A tryptophan sits in a loop at one side of the binding site on 4-oxalocrotonate tautomerase from Alphaproteobacteria, a site that also takes in a strand and the face of a helix. The binder is a 93-residue minibinder. All structures and binding effects described here are computed, and none is an experimental measurement.

Target sequence: MLIPQDFQTKEAHVPLVDIEVIEGVFDNEQKAQMIEKVTNAMVEVEGENMRQVTWVRVKEVRSGQWGIGGNTPSAADIKAMATG

Starting binder, the initial lead: SKEEEDEKSLVMMVFYAAQDMDVDLPDGEEGYKKLKRMFKKYFIAMLEVVLKYEGLGDDLTPKEAEKIFNKIPELQEVMEKMFEKMIEKKKNQ

Co-folded model of the target and the binder:
């Protein structure tokens, strides 16, 4: 049984974190570390009993397909935004 | 170098775009504080991974990532903006 009955009847959502990163920036080991460390961060606050129902997903988005206000900023554009 | 600065800018773009925490919006101030604490820990965990990618050392620890977060106001501002965006998105669901 993947989800206990009391979780199904007591919660509107199970905890879910979607991590979106630019494709090619992180390798598989780094993405696994994201999942592990983010899961630990969530459980530290929620309690250890929530680990079995905490979902963390890593989604990769191609460079040039990130939209901010309808624009697809370059690395230089992001640098300007970060300093502004 | 130019390439090194571009890579750091791309990493910061990931932080700006890092996405949803799909949890129930809490009732009351204590629930809100808990959710914000959880988001901060999420942000620092992501910062730890990113800083290791930037080559700041093989031995970077969670405490070291937190120290960096606390010393750089721009990182704190990014985290606060991301958290506020998450809250507004949940209010509109």
């Amino acid at each position: 049984m993947l989800i206990p009955q009391d979780f199904q009847t007591k919660e509107a959502h199970v905890p879910l974190v979607d991590i979106e990163v630019i494709e090619g920036v992180f390798d598989n080991e780094q993405k696994a570390q994201m999942i592990e460390k983010v899961t630990n961060a969530m459980v530290e606050v929620e309690g250890e009993n929530m680990r079995q129902v905490t979902w963390v997903r890593v989604k990769e988005v191609r460079s040039g397909q990130w939209g901010i206000g309808g624009n697809t900023p370059s690395a230089a554009d992001i640098k300007a935004m970060a300093t502004g | 170098s130019k390439e090194e600065e571009d890579e750091k800018s791309l990493v910061m773009m990931v932080f700006y775009a890092a996405q949803d925490m799909d949890v129930d919006l809490p009732d009351g101030e204590e629930g809100y504080k808990k959710l914000k604490r959880m988001f901060k820990k999420y942000f620092i965990a992501m910062l730890e991974v990113v800083l290791k990618y930037e080559g700041l050392g093989d031995d970077l620890t969670p405490k070291e990532a937190e120290k960096i977060f606390n010393k750089i106001p721009e990182l704190q501002e990014v985290m606060e903006k991301m958290f506020e965006k998450m809250i507004e998105k949940k209010k509109n669901q």

The first design makes two replacements in binder helix 2, M46I and E48K, and ranks far worse than the start. In the current lead, M46 rests against target I19, M34 and V38, while E48 forms a salt bridge with target K37. The variant cannot be placed reliably. Lysine may repel K37, and branched isoleucine may fit the hydrophobic patch poorly, but the two effects cannot be separated.

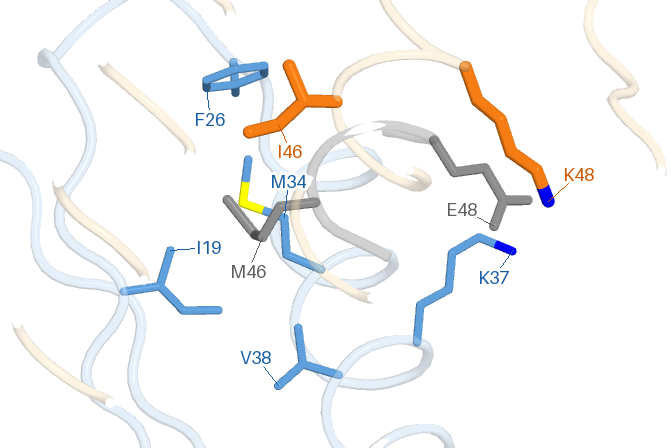
M46I and E48K overlaid on the lead's pose, with old side chains gray, new ones orange, and target I19, F26, M34, K37 and V38 blue. The close-ups each come from a single predicted structure, whose polar contacts are dashed; the text goes by what most predictions agree on, which may be fewer bonds.

With M13N in helix 1 and Y42I in helix 2, predicted binding is essentially unchanged. Binder M13 only grazes target I78, whereas asparagine meets target V21 and F26 and hydrogen-bonds to the I22 backbone. Binder Y42 covers target V17, I19 and V38, whereas isoleucine reaches V38 and M42. The pose shifts, and binder M21 leaves target M42. Gains and losses may cancel, and neither replacement is kept.

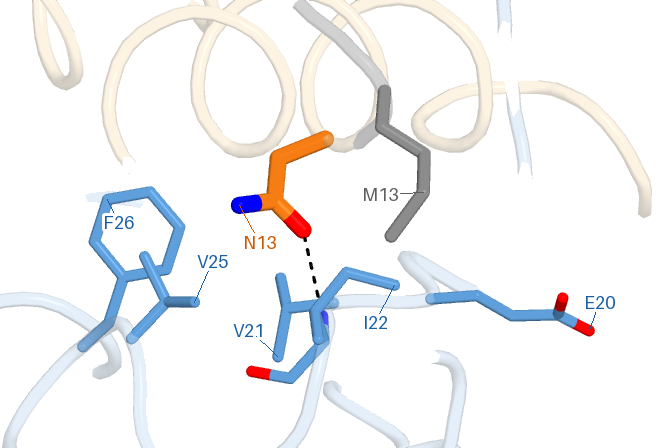
M13N with the old binder overlaid on the new pose, near target V21, I22 and F26.

Pairing R37A with Y53F, both in helix 2, is expected to reduce affinity. In the current lead, R37 lies against target V45 and Y53 against target Q30. The variant has no dependable pose, so the cost could come from losing the long arginine side chain, the tyrosine hydroxyl, or both.

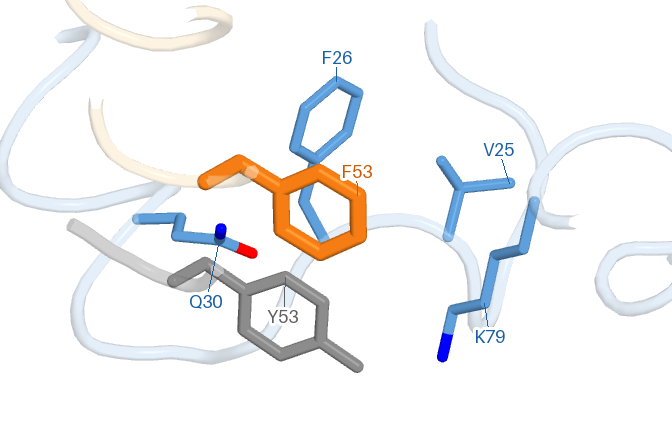
Y53F with target V25, F26, Q30 and K79.

Y42R alone is predicted to be strongly deleterious. The tyrosine lies on target V17, I19 and V38, a hydrophobic surface between strand and helix, and the arginine design finds no convincing placement. Burying a charge there is probably costly, which fits the tolerance of nonpolar isoleucine in the earlier pair.

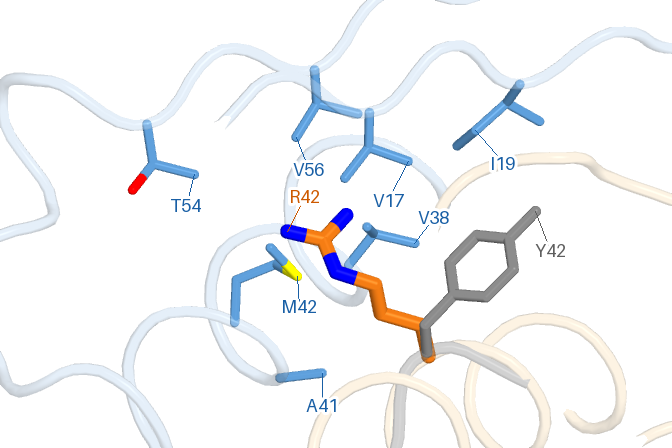
Y42R overlaid on the lead's pose, among target residues including V17, I19, V38 and M42.

The loop replacement D24G is predicted to be neutral and is not retained. Aspartate touches target H13, while glycine keeps no lasting contact, and binder K41 also stops packing against target E44. Neither contact appears to contribute much.

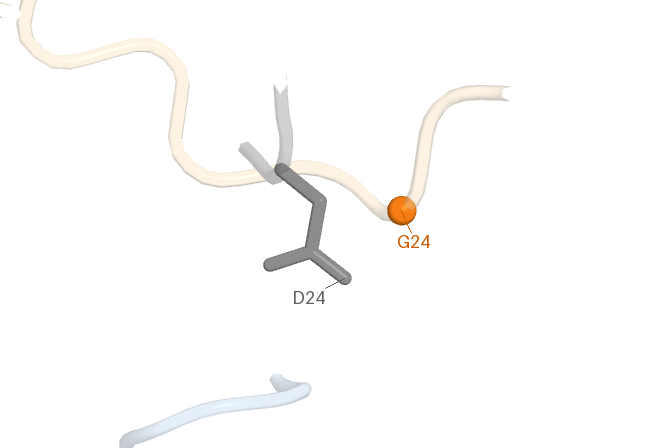
D24G with the old binder overlaid on the new pose and no target residue near enough to draw.

A design carrying A45R and E48P in helix 2 ranks far below the current lead. The small binder A45 fits against target K37 and V38, next to the salt bridge from binder E48, and no reliable complex emerges once both are replaced. Arginine may crowd this close approach, while proline removes the charge and may distort the helix. Either could account for the result.

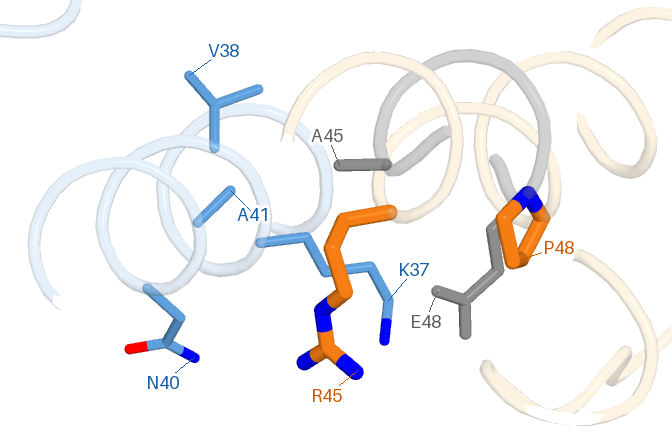
A45R and E48P overlaid on the lead's pose, with target K37, V38, N40 and A41.

Y42P is predicted to weaken binding. The ring that covers target V17, I19 and V38 is gone, and the binder's placement becomes uncertain. Proline offers less hydrophobic surface and lacks the amide hydrogen that a helix uses, so both packing and helix 2 geometry may suffer.

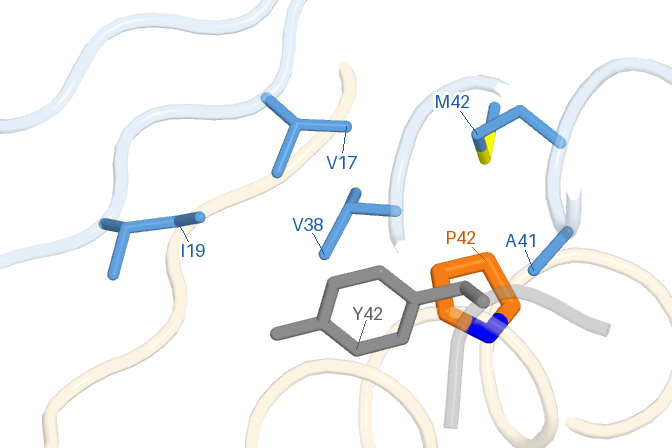
Y42P facing target V17, I19, V38, A41 and M42.

Predicted binding is sharply reduced by E48L. The binder glutamate both lies along target K37 and pairs with its charge, and the leucine design yields no trustworthy pose. Because leucine suits helices and could still offer nonpolar contact, the missing carboxylate is the likeliest cause.

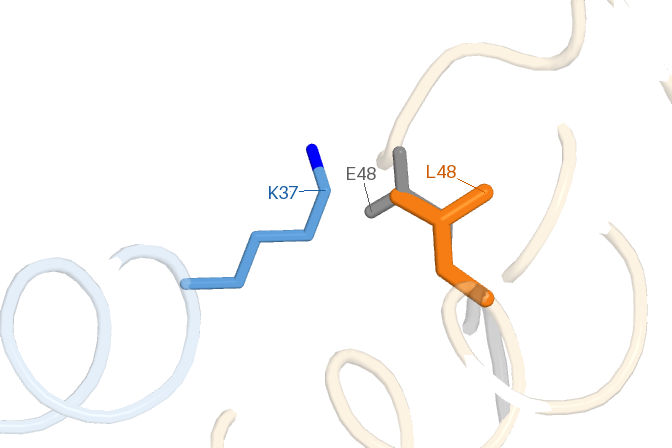
E48L overlaid on the lead's pose, beside target K37.

Together, S9R in helix 1 and A17F in the following loop are expected to enhance affinity. Serine has no persistent partner, whereas the longer arginine reaches target M81, A82 and G84 at the C-terminus. Binder A17 skims target W66, and phenylalanine extends this light contact to E20 and V21. Added reach at either position may help, though neither is tested alone. Both replacements pass into the current lead.

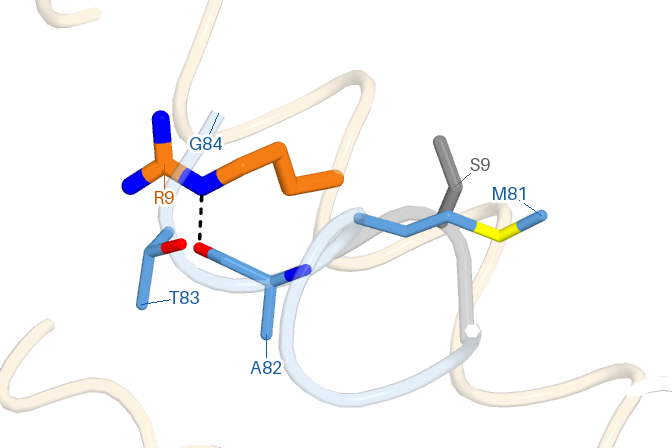
S9R with the old binder overlaid on the new pose, near target M81, A82, T83 and G84.

Adding M12F in helix 1 and A18F in the binder strand leaves the ranking about level. Binder F12 keeps methionine's contact with target M81 and adds I78, and binder D24 picks up target A12. However, binder A18 makes a backbone hydrogen bond with target E20 and nestles against W66, while F18 only brushes both. Better helix packing may be offset by poorer strand pairing, and the pair is set aside.

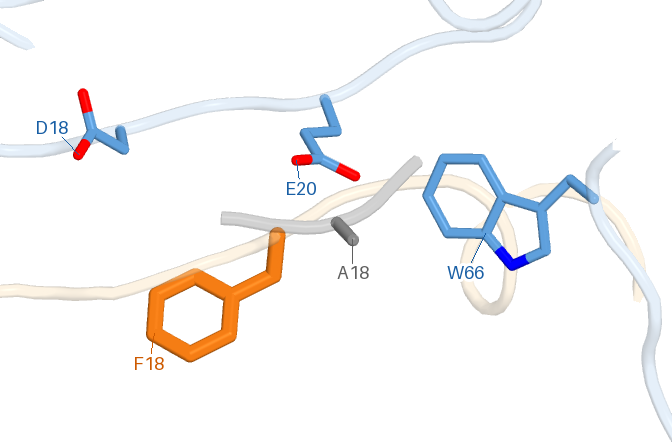
A18F with target D18, E20 and W66.

E54L, in helix 2, is predicted to strengthen binding greatly and joins the current lead. Both side chains contact target A82, but leucine plausibly suits that small nonpolar residue better than a carboxylate, which is costly to shield from water. Elsewhere, binder Y53 gains contact with target V25, while binder R9 loses target M81.

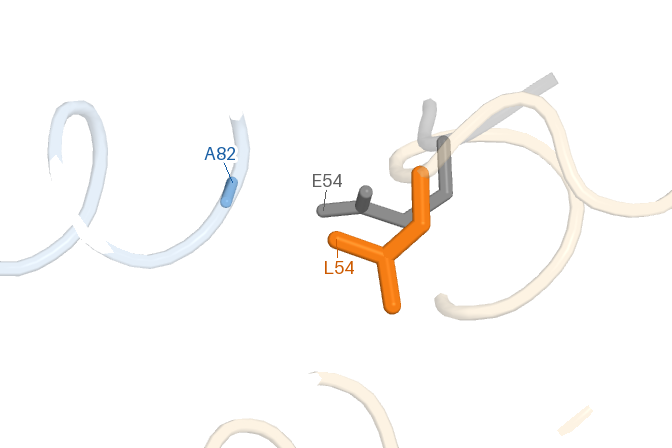
E54L beside target A82.

The M13G design ranks worse than the current lead. Methionine now lies against target I78, and glycine offers no stable contact in its place. Binder K34 also loses target V45, and binder Y53 loses a hydrogen bond to the target V25 backbone. Glycine may both leave a gap and loosen helix 1.

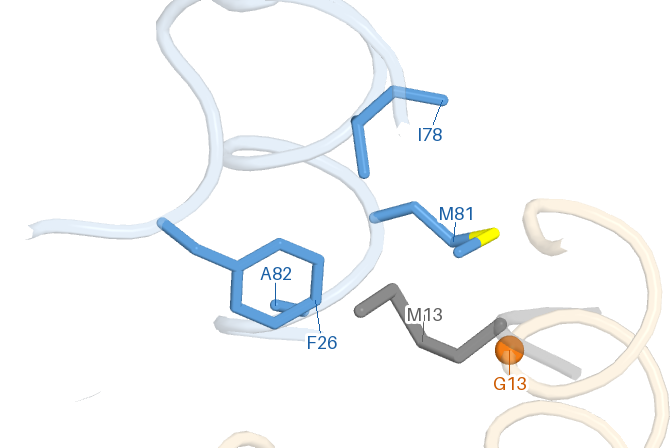
M13G with target F26, I78, M81 and A82.

M38V, in helix 2, leaves predicted binding about the same and is not carried forward. Methionine spans target M42, V45 and E46, while valine holds only M42 and V45, and binder V23 loses target P15. Covering the hydrophobic part of this patch seems sufficient.

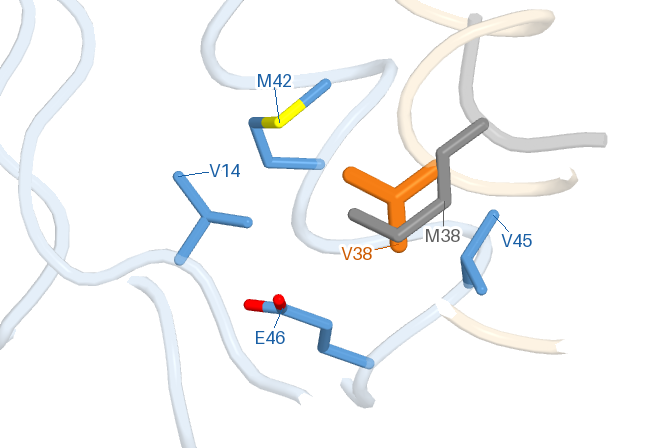
M38V with target V14, M42, V45 and E46.

The combination of M38Y and Y53S is predicted to be neutral, so the current lead stands. Binder Y38 retains the contacts with target M42, V45 and E46 and adds a hydrogen bond to E46. Binder Y53 contacts target V25, F26, Q30 and A82 and bonds to the V25 backbone, whereas serine scarcely reaches F26 and Q30. Binder R9 and V49 gain target M81 and Q33, respectively. These gains may mask a cost at position 53, so that tyrosine is not shown to be dispensable.

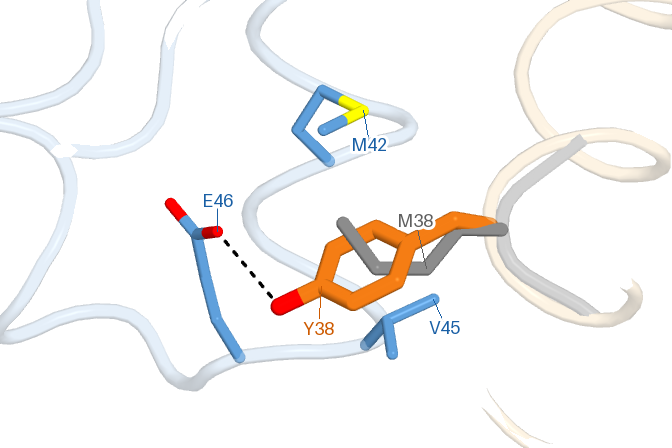
M38Y with target M42, V45 and E46.

With Q19I in the binder strand, the design ranks far better and becomes the current lead. Direct contacts explain little, since glutamine grazes target D18 and isoleucine merely grazes V17 and D18. Nearby, binder F15 gains a backbone hydrogen bond to target W66 and packing against I68. Meanwhile, binder F17 loses target V21, F26 and M34, and binder D20 approaches the like-charged target D18. Isoleucine favors extended backbones, so it may steady the strand that pairs with the target.

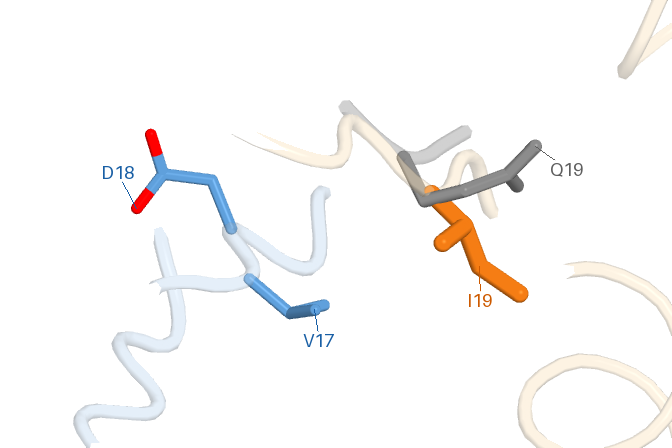
Q19I beside target V17 and D18.

E48I is expected to reduce affinity severely. Isoleucine cannot reproduce the glutamate's salt bridge with target K37, and the complex is no longer modelled with confidence. The agreement with E48L points to the lost charge as the probable cause, even with the other replacements in place.

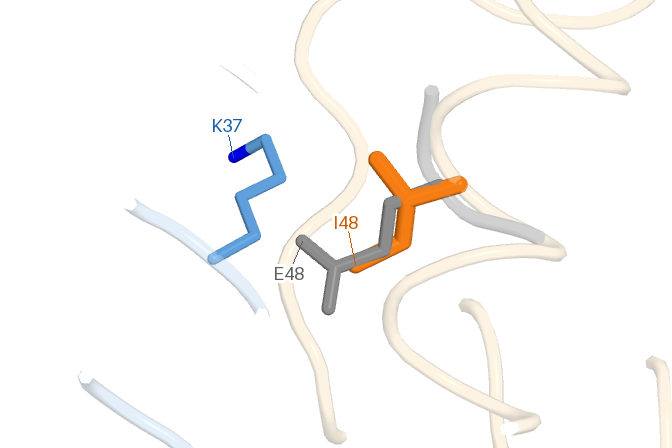
E48I overlaid on the lead's pose, beside target K37.

The best design overall carries S9R, A17F, Q19I and E54L. It ranks far better than the start, and its interface is predicted with confidence.

Its sequence: SKEEEDEKRLVMMVFYFAIDMDVDLPDGEEGYKKLKRMFKKYFIAMLEVVLKYLGLGDDLTPKEAEKIFNKIPELQEVMEKMFEKMIEKKKNQ

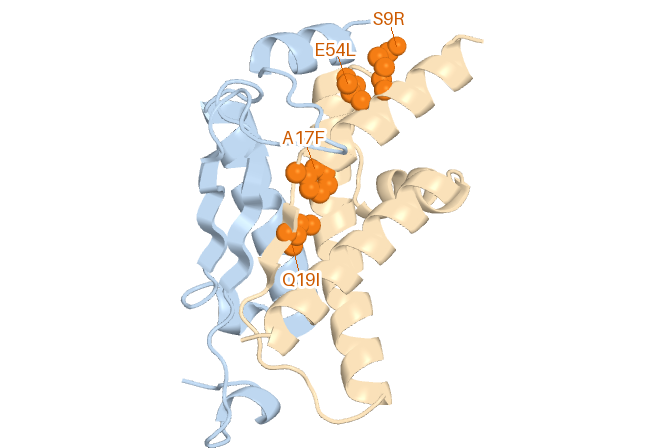
The whole final complex, with the target pale blue, the binder pale orange and side chains that differ from the start as orange spheres.

Against the target helix, the predictions favor a hydrophobic binder face with glutamate at position 48 opposite target K37. Every design that replaces this glutamate ranks far worse. Binder position 42 suits a hydrophobic side chain such as tyrosine, with arginine and proline best avoided. Small A45 and nonpolar M46 complete this face, though each is varied only alongside E48. Position 38 is more forgiving, accepting valine and, in a paired design, tyrosine.

Along the target strand, the favored binder makes backbone hydrogen bonds from A18, D20 and D22 to target E20, D18 and L16, with strand-forming isoleucine at binder position 19. Near target A82, the predictions prefer leucine to glutamate at binder position 54, and they favor a long arginine at 9 when it is paired with phenylalanine in the loop at 17. Glycine appears tolerable at binder loop position 24 but is best avoided at helical position 13.